The binder in this exercise covers a largely helical surface on a winged helix-turn-helix domain-containing protein from Eubacteriales. Aromatic side chains lie along one of the target's helices, with arginines nearby and a short stretch of strand and loop alongside. Every structure and binding effect described here is computed, and none has been measured.

The target sequence: MVFDPGQRILIGTEGECSLSKRESALLESLLRHPGQTFTREVLLSRVWGPDAPVEDGNLDNYVYFVRRRLRQVGSALEVCTVRGVGYRLERGHV

The starting binder, a 94-residue miniprotein: QPLFSGDTPNGRDFAFLAEDEAQARSFAEYIVDKLKQFPDALREVKIVIEPASPNSPDARPRIELRFPRRGGSLEEASREALRVARGMGMERLN

Computed backbone of the complex, before any changes:
């Protein structure tokens, strides 16, 4: 998998796609420390800024899209929910 | 000649401005997915995407959701669509 955050392009074995600004920022944040769990608050702050008035569902919506984009390009990476905490990026099992 | 927007006097049209083309695509995909849970909405609601125009002051894509009637499952669908738009940070135009 290739991810270019400057061009907001994701490339995998099944194709490539463009990411929205927010989808790209979320994926970039998770890729900084693969396997690390990021809290909801940290991810919200990194994607929308530390003081942005962001509604509760926003993060979940963009996690949904990042998951779709990863599947769309055939990436082995998965965004995993850590119930009550947040999200982390993992290599999926096959 | 005049464009029939909304198609009926009792319908509603909602217009949004996306940050970029990929956000507009993600929004439309999510709306289609959400409309599946409402009996008539997927069949009756029209989604119109206007790409960014170089002549536009903002050069940003526009999305319209056209609900041809109010009440029932379409009313519920419209409320869900507005929640999605807000949760994705879509700028509402009307």
């Amino acid at each position: 998998m290739v991810f270019d955050p400057g061009q907001r392009i994701l490339i995998g074995t099944e194709g490539e796609c463009s990411l929205s600004k927010r989808e790209s920022a979320l994926l970039e944040s998770l890729l900084r420390h693969p396997g690390q769990t990021f809290t909801r608050e940290v991810l919200l702050s990194r994607v929308w800024g530390p003081d942005a008035p962001v509604e509760d569902g926003n993060l979940d919506n963009y996690v949904y899209f990042v998951r779709r984009r990863l599947r769309q390009v055939g990436s082995a990476l998965e965004v995993c929910t850590v119930r009550g905490v947040g999200y982390r990026l993992e290599r999926g099992h096959v | 000649q005049p464009l029939f927007s909304g198609d009926t006097p009792n319908g509603r049209d909602f217009a949004f401005l996306a940050e970029d083309e990929a956000q507009a695509r993600s929004f439309a995909e999510y709306i289609v997915d959400k409309l599946k849970q409402f009996p008539d909405a997927l069949r009756e609601v029209k989604i119109v995407i206007e790409p960014a125009s170089p002549n536009s002051p903002d050069a940003r894509p526009r999305i319209e959701l056209r609900f041809p009637r109010r009440g029932g499952s379409l009313e519920e669908a419209s409320r869900e669509a507005l929640r999605v738009a807000r949760g994705m940070g879509m700028e509402r135009l009307n």

Each mutant is built from the best design so far, called the template, and compared with it. In the starting model, the binder meets the target through its first helix, the loop leading into that helix, and part of its second helix.

Mutant 1 is Arg86Ile, in the binder's second helix, where the arginine forms a salt bridge with target Glu55. Computed for Arg86Ile: much weaker binding to the target. The model cannot place this mutant on the target reliably. Isoleucine has no charge to offer Glu55, so the starting design may depend on that pairing.

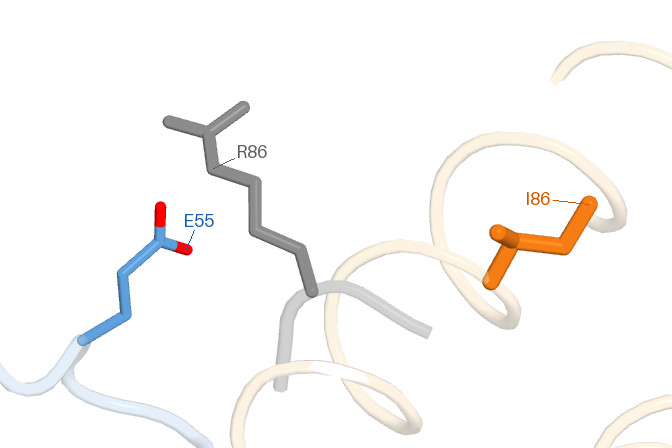
Arg86Ile near target Glu55, overlaid on the earlier design's pose, with the old side chain gray, the new one orange and target residues blue. Here and below, any dashes link polar atoms that lie close in one sampled model; only those that persist from model to model count as bonds in the text.

Mutant 2 is Asp58Arg, at a binder loop position with no lasting contact to the target. When you put Asp58Arg into the binder, predicted affinity rises sharply, and this mutant becomes the template. Arg58 does not engage the target either. Elsewhere, binder Glu19 now packs against target Arg22, the backbone of binder Gly87 hydrogen-bonds to target Asn61, and binder Met88 leaves target Tyr62. The effect seems indirect, and these shifts do not clearly explain its size.

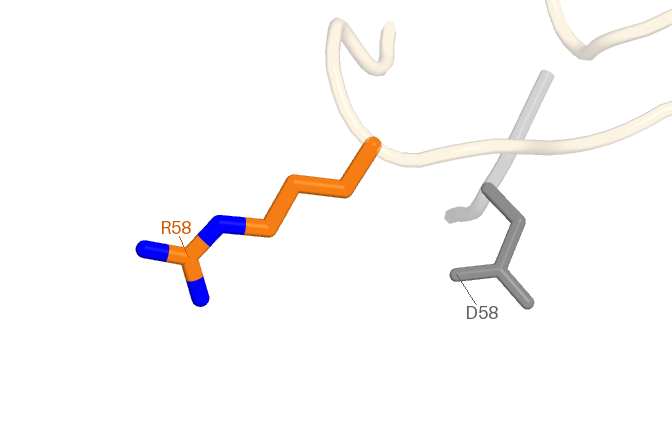
Asp58Arg, with no target residue near enough to draw.

Mutant 3 is Gln23Leu, in the binder's first helix, where the glutamine hydrogen-bonds to target Tyr62. Predicted consequence of Gln23Leu: greatly weakened binding. No dependable binding mode emerges. A leucine side chain cannot form that hydrogen bond, and this template apparently has nothing to make up for it.

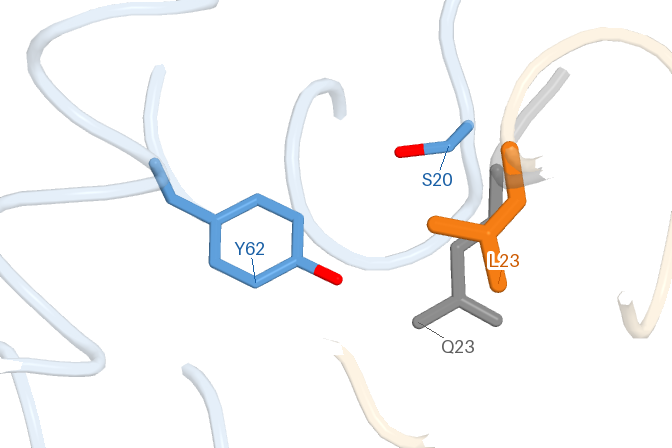
Gln23Leu with target Ser20 and Tyr62.

Mutant 4 is Asp20Glu+Gln23Leu+Tyr30Leu. Binder Asp20, in the loop before the first helix, forms a salt bridge with target Arg8, rests against Ser20 and hydrogen-bonds to the backbone of Lys21. Binder Gln23 bonds to target Tyr62. Binder Tyr30, further along the helix, hydrogen-bonds to target Asn61 and lies against Asn61, Tyr64 and Phe65. Computed for the combination: tighter binding, so all three edits pass into the template, joining Arg58.

Glu20 keeps the aspartate's contacts, Leu23 settles against target Ser20, and Leu30 keeps the tyrosine's packing without its hydrogen bond. Binder Arg25, Glu29 and Asp33 gain packing against target Arg69, Arg68 and Tyr64, respectively, while the Glu19–Arg22 and Gly87–Asn61 contacts disappear. The helix may have found a snugger seat, though this mutant cannot tell you which edit is responsible. It does show that an edit that is costly alone, such as Gln23Leu, can be part of a favorable set.

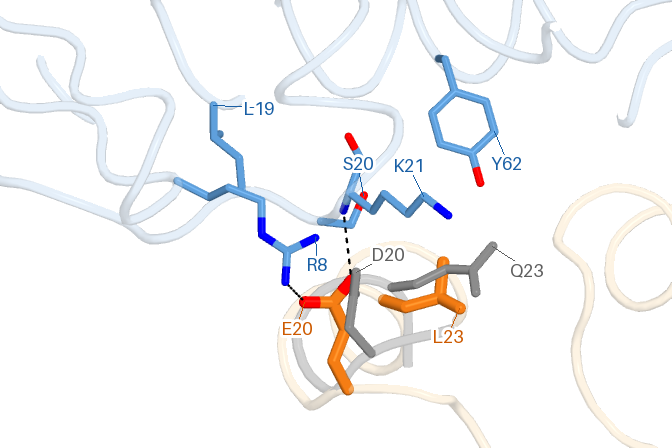
Asp20Glu and Gln23Leu with target Arg8, Leu19, Ser20, Lys21 and Tyr62.

Mutant 5 is Val48Ser, in the binder's second strand, where the valine has no regular partner on the target. When you put Val48Ser into the binder, predicted affinity roughly holds. The serine also stays clear of the target, which probably explains why the change in polarity matters so little. The template keeps valine.

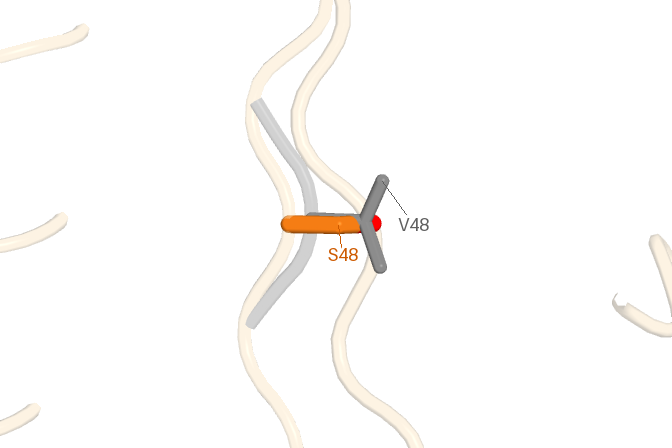
Val48Ser, with no target residue within drawing range.

Mutant 6 is Glu64Arg, in the binder's third strand, another site without persistent target contact. Modelled consequence of Glu64Arg: weakened binding. The arginine finds no target partner, and binder Arg25 stops packing against target Arg69. The contacts leave the cause unclear, but a remote swap from acid to arginine is evidently no general recipe for improvement.

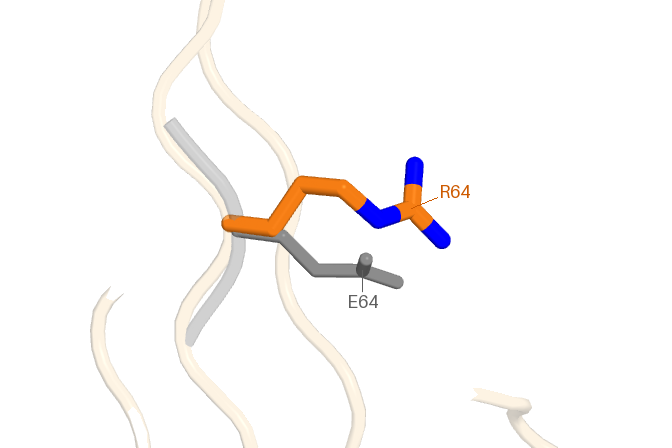
Glu64Arg, with no target residue close enough to appear.

Mutant 7 is Glu20Asp, which restores the starting residue. The binder's glutamate touches target Arg8, Ser20 and the Lys21 backbone. Computed for Glu20Asp: weaker binding to the target. Aspartate retains only the Arg8 salt bridge, and binder Glu29 and Asp33 lose their packing against target Arg68 and Tyr64. Aspartate reached all of this position's partners in the starting design, so the extra length of glutamate seems to matter specifically with the helix as it now sits. Glu20 stays.

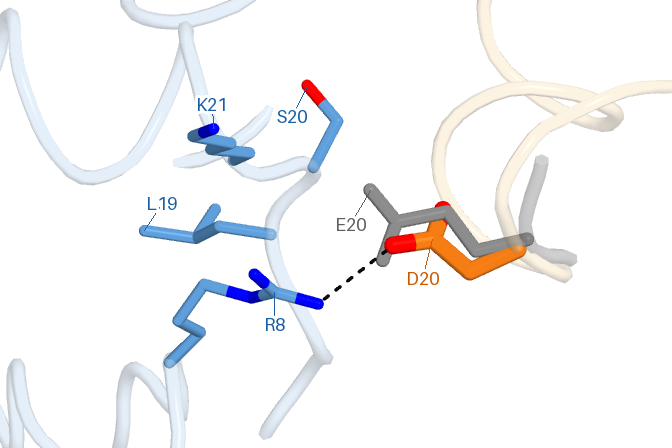
Glu20Asp with target Arg8, Leu19, Ser20 and Lys21.

Mutant 8 is Leu30Trp, replacing the binder leucine that nestles against target Asn61, Tyr64 and Phe65. When you put Leu30Trp into the binder, predicted affinity falls steeply. The complex has no well-defined arrangement. Tryptophan is hydrophobic too, but its broad, rigid rings may be hard to accommodate at this template's spacing.

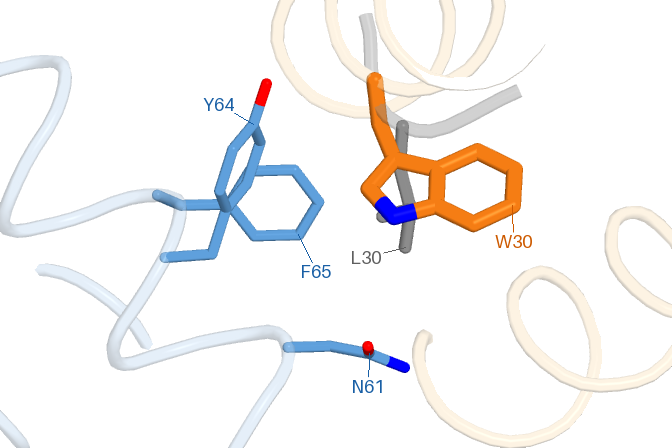
Leu30Trp with target Asn61, Tyr64 and Phe65.

Mutant 9 is Glu20Thr+Ala22Ile+Ser26Asn. Binder Glu20 holds target Arg8, Ser20 and Lys21. In the first helix, binder Ala22 sits against target Leu19 and Ser20, and binder Ser26 hydrogen-bonds to target Glu23 and Arg69 while touching Phe65. Predicted consequence of the trio: greatly weakened binding. The model fails to settle on a placement. Threonine removes the charge facing Arg8, and the other edits enlarge small side chains at close quarters, so any of them could be to blame.

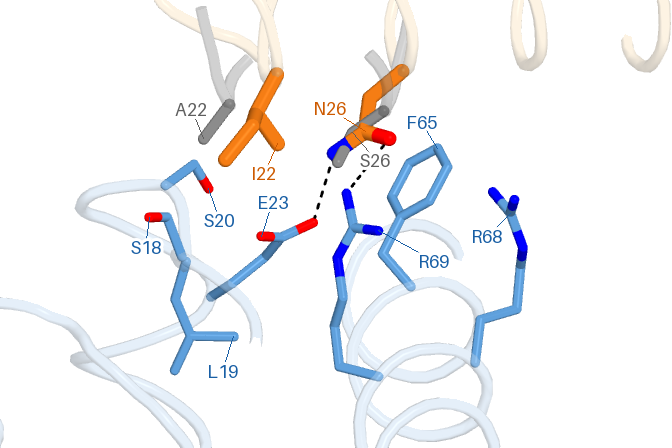
Ala22Ile and Ser26Asn with target residues including Leu19, Ser20, Glu23, Phe65 and Arg69.

Mutant 10 is Leu30Val, again at the binder position facing target Asn61, Tyr64 and Phe65. Computed for Leu30Val: far weaker binding. Its position on the target is uncertain. Valine is shorter, branches next to the backbone and is less comfortable in a helix, so it may provide neither the reach nor the support of leucine.

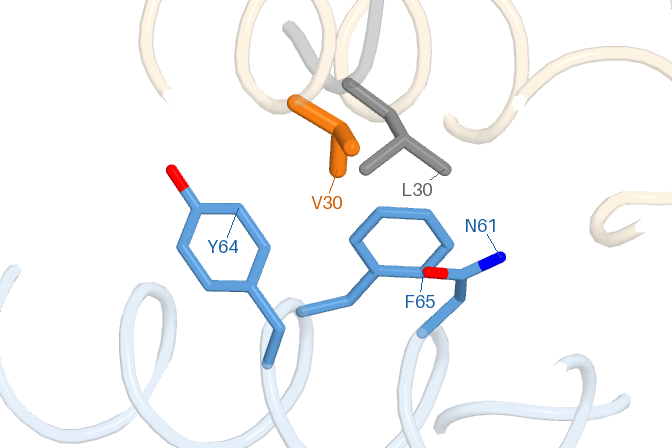
Leu30Val beside target Asn61, Tyr64 and Phe65.

Mutant 11 is Glu29His, in the binder's first helix. The glutamate forms salt bridges with target Arg68 and Arg69 and packs along Arg68. When you put Glu29His into the binder, predicted affinity drops a long way. Histidine still touches Arg68 and hydrogen-bonds to it, but the salt bridges are gone. Binder Arg25 also withdraws from target Arg69 and the Ser18 backbone. A mostly neutral ring is probably a poor substitute for an acid amid so much positive charge.

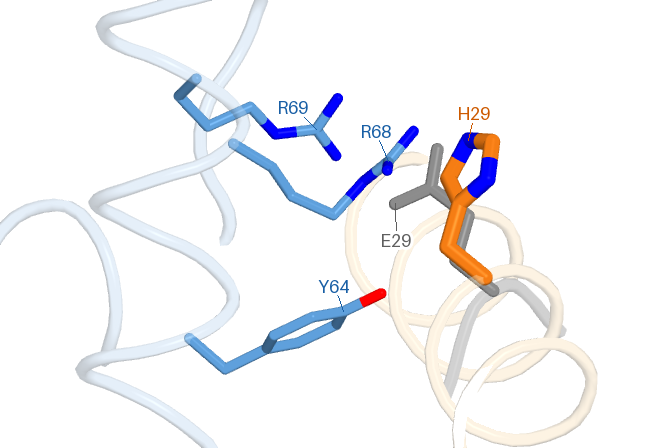
Glu29His with target Tyr64, Arg68 and Arg69.

Mutant 12 is Leu30Tyr, returning the starting residue to the spot where leucine meets target Asn61, Tyr64 and Phe65. Modelled consequence of Leu30Tyr: severely weakened binding. No trustworthy complex results. Tyrosine fitted here in the starting design, so the target does not simply exclude it. More likely, leucine suits the geometry that comes with Glu20 and Leu23.

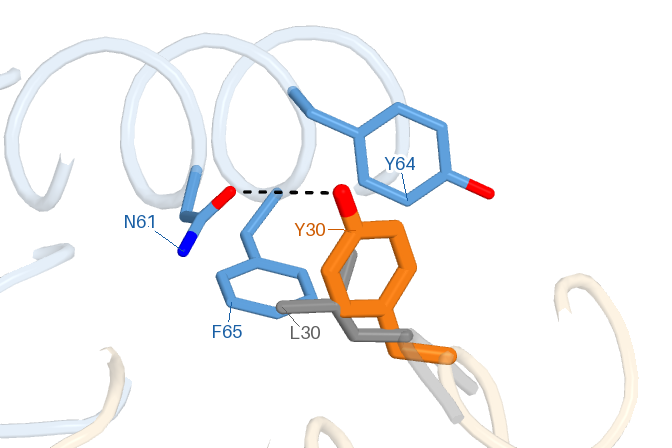
Leu30Tyr with target Asn61, Tyr64 and Phe65.

Mutant 13 is Ser26Gly+Glu29Ile+Met88Asp. Binder Ser26 contacts target Glu23, Arg69 and Phe65, binder Glu29 pairs with target Arg68 and Arg69, and Met88 in the binder's second helix leans on target Phe65. Computed for this set: much weaker binding. The model offers no reliable placement. The edits remove a hydroxyl, remove an acid and put charge beside an aromatic ring. Each is a plausible cost, but their shares cannot be separated.

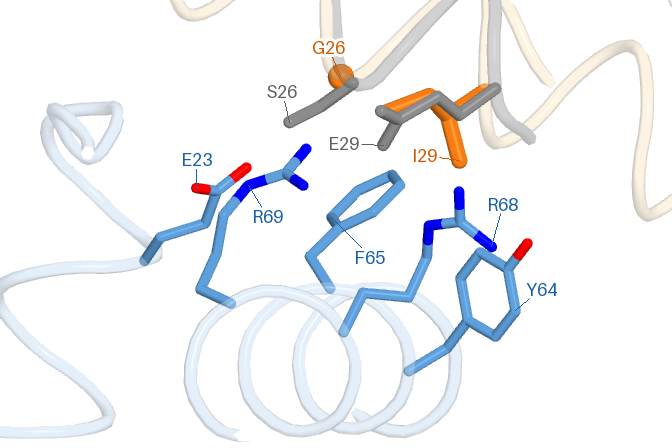
Ser26Gly and Glu29Ile, overlaid on the earlier design's pose, with target Glu23, Tyr64, Phe65, Arg68 and Arg69.

Mutant 14 is Arg25Gly, in the binder's first helix. The arginine hydrogen-bonds to the backbone of target Ser18 and packs against target Arg69, despite their like charges. When you put Arg25Gly into the binder, predicted affinity falls markedly. Glycine keeps no hold on the target, and binder Glu29 loses its packing against Arg68. The arginine's contacts seem to outweigh any repulsion, although glycine may also loosen the helix.

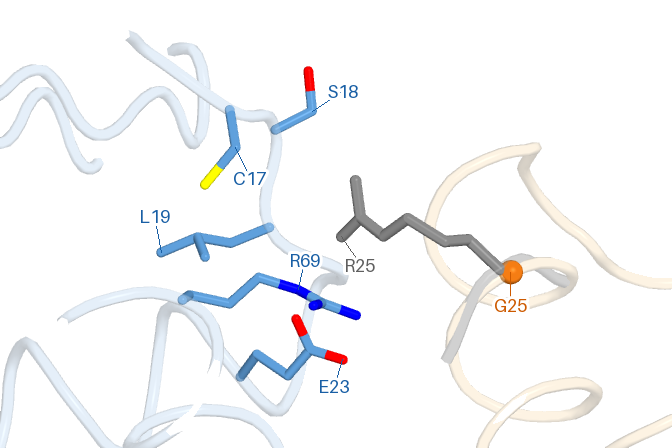
Arg25Gly with target Cys17, Ser18, Leu19, Glu23 and Arg69.

Mutant 15 is Leu23Val+Leu30Tyr+Gly87His. Binder Leu23 touches target Ser20, binder Leu30 touches target Asn61, Tyr64 and Phe65, and the backbone of Gly87, in the binder's second helix, hydrogen-bonds to target Asn58. Predicted consequence of these edits: greatly weakened binding. The bound arrangement is unresolved. Leu30Tyr is very costly by itself, so you learn little about the other two edits beyond their failure to rescue it.

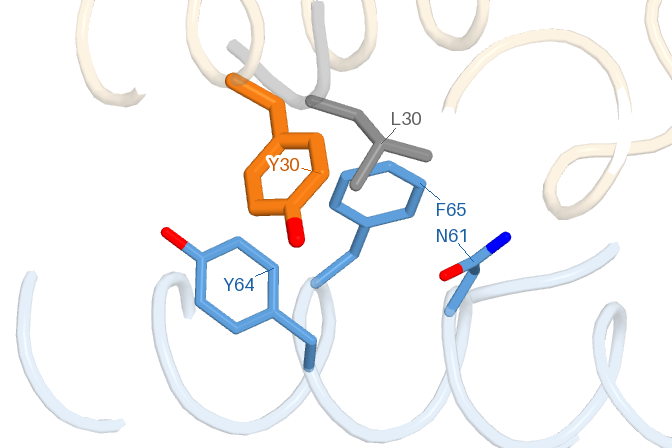
Leu30Tyr among target Asn61, Tyr64 and Phe65.

Mutant 16 is Ala22Asn+Leu23Glu+Leu30Tyr. Binder Ala22 rests on target Leu19 and Ser20, Leu23 on Ser20, and Leu30 on Asn61, Tyr64 and Phe65. Computed for the three together: far weaker binding.

Even so, the model shows plenty of contacts. Asn22 keeps the alanine's packing and adds hydrogen bonds to target Ser18 and the Leu19 backbone. Binder Glu23 forms a salt bridge with target Arg22 and a hydrogen bond to Tyr62. Tyr30 packs as before and bonds to target Asn61, and binder Asp33 bonds to target Tyr64. The Arg25–Arg69 packing and the Gly87–Asn58 bond are lost. The contacts do not readily explain so large a drop. Polar groups must shed water to pair up, so the new bonds may gain little, and Tyr30 may still be a burden.

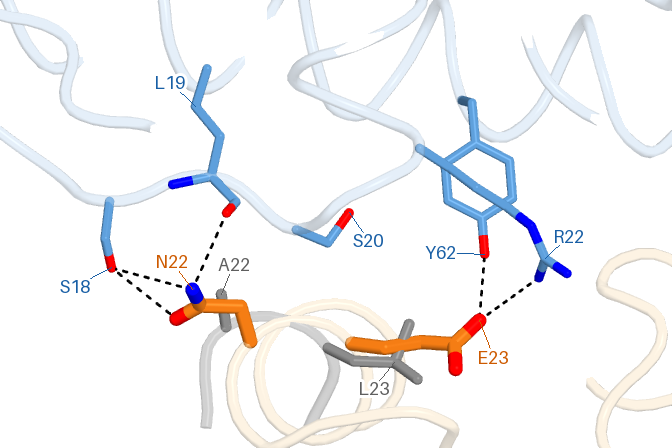
Ala22Asn and Leu23Glu with target Ser18, Leu19, Ser20, Arg22 and Tyr62.

Mutant 17 is Leu30Thr, changing the binder side chain that lies against target Asn61, Tyr64 and Phe65. When you put Leu30Thr into the binder, predicted affinity falls heavily. The model finds no convincing way to seat it. Threonine has the short, branched shape of valine and adds a hydroxyl, which probably makes it a poor partner for the aromatic rings.

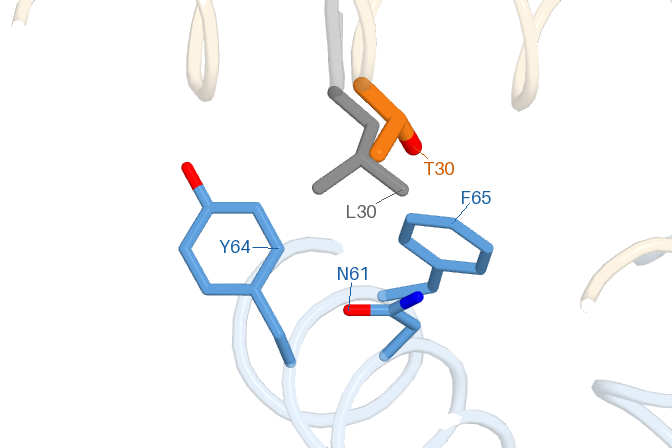
Leu30Thr with target Asn61, Tyr64 and Phe65.

The best design overall is mutant 4, which differs from the start by Asp20Glu+Gln23Leu+Tyr30Leu+Asp58Arg. It is predicted to bind far better than the starting design, and its interface is modelled with confidence.

Its sequence: QPLFSGDTPNGRDFAFLAEEEALARSFAELIVDKLKQFPDALREVKIVIEPASPNSPRARPRIELRFPRRGGSLEEASREALRVARGMGMERLN

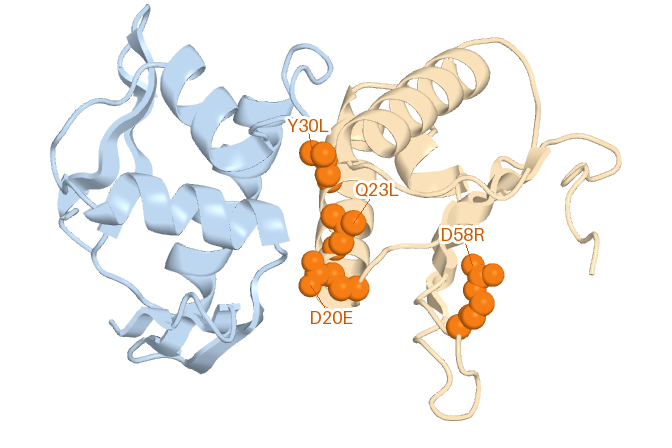
The whole final complex, with the target pale blue, the binder pale orange and side chains that differ from the start as orange spheres.

The predictions favor a binder whose first helix brings a medium-sized hydrophobic side chain to target Asn61, Tyr64 and Phe65, with an acid on either side to meet the target's arginines. In this design that means leucine at binder position 30, preferred over tryptophan, tyrosine, valine and threonine. It also means glutamate at 29 for target Arg68 and Arg69, and glutamate rather than aspartate at 20 for target Arg8, Ser20 and Lys21. Arginine at 25, reaching the target's Ser18 backbone, is worth keeping despite the positive charge nearby.

Small binder residues at 22 and 26, Met88 against target Phe65, and Gly87 beside target Asn58 complete the core of the modelled interface, along with Asp33 against target Tyr64, though none was tested alone. Binder Leu23 is supported only in the company of Glu20 and Leu30. Away from the interface, the predictions favor arginine at binder position 58 and glutamate at 64, for reasons the contacts leave open. They argue against neutralizing the interface acids, reshaping position 30, or assuming that more hydrogen bonds will make a better design.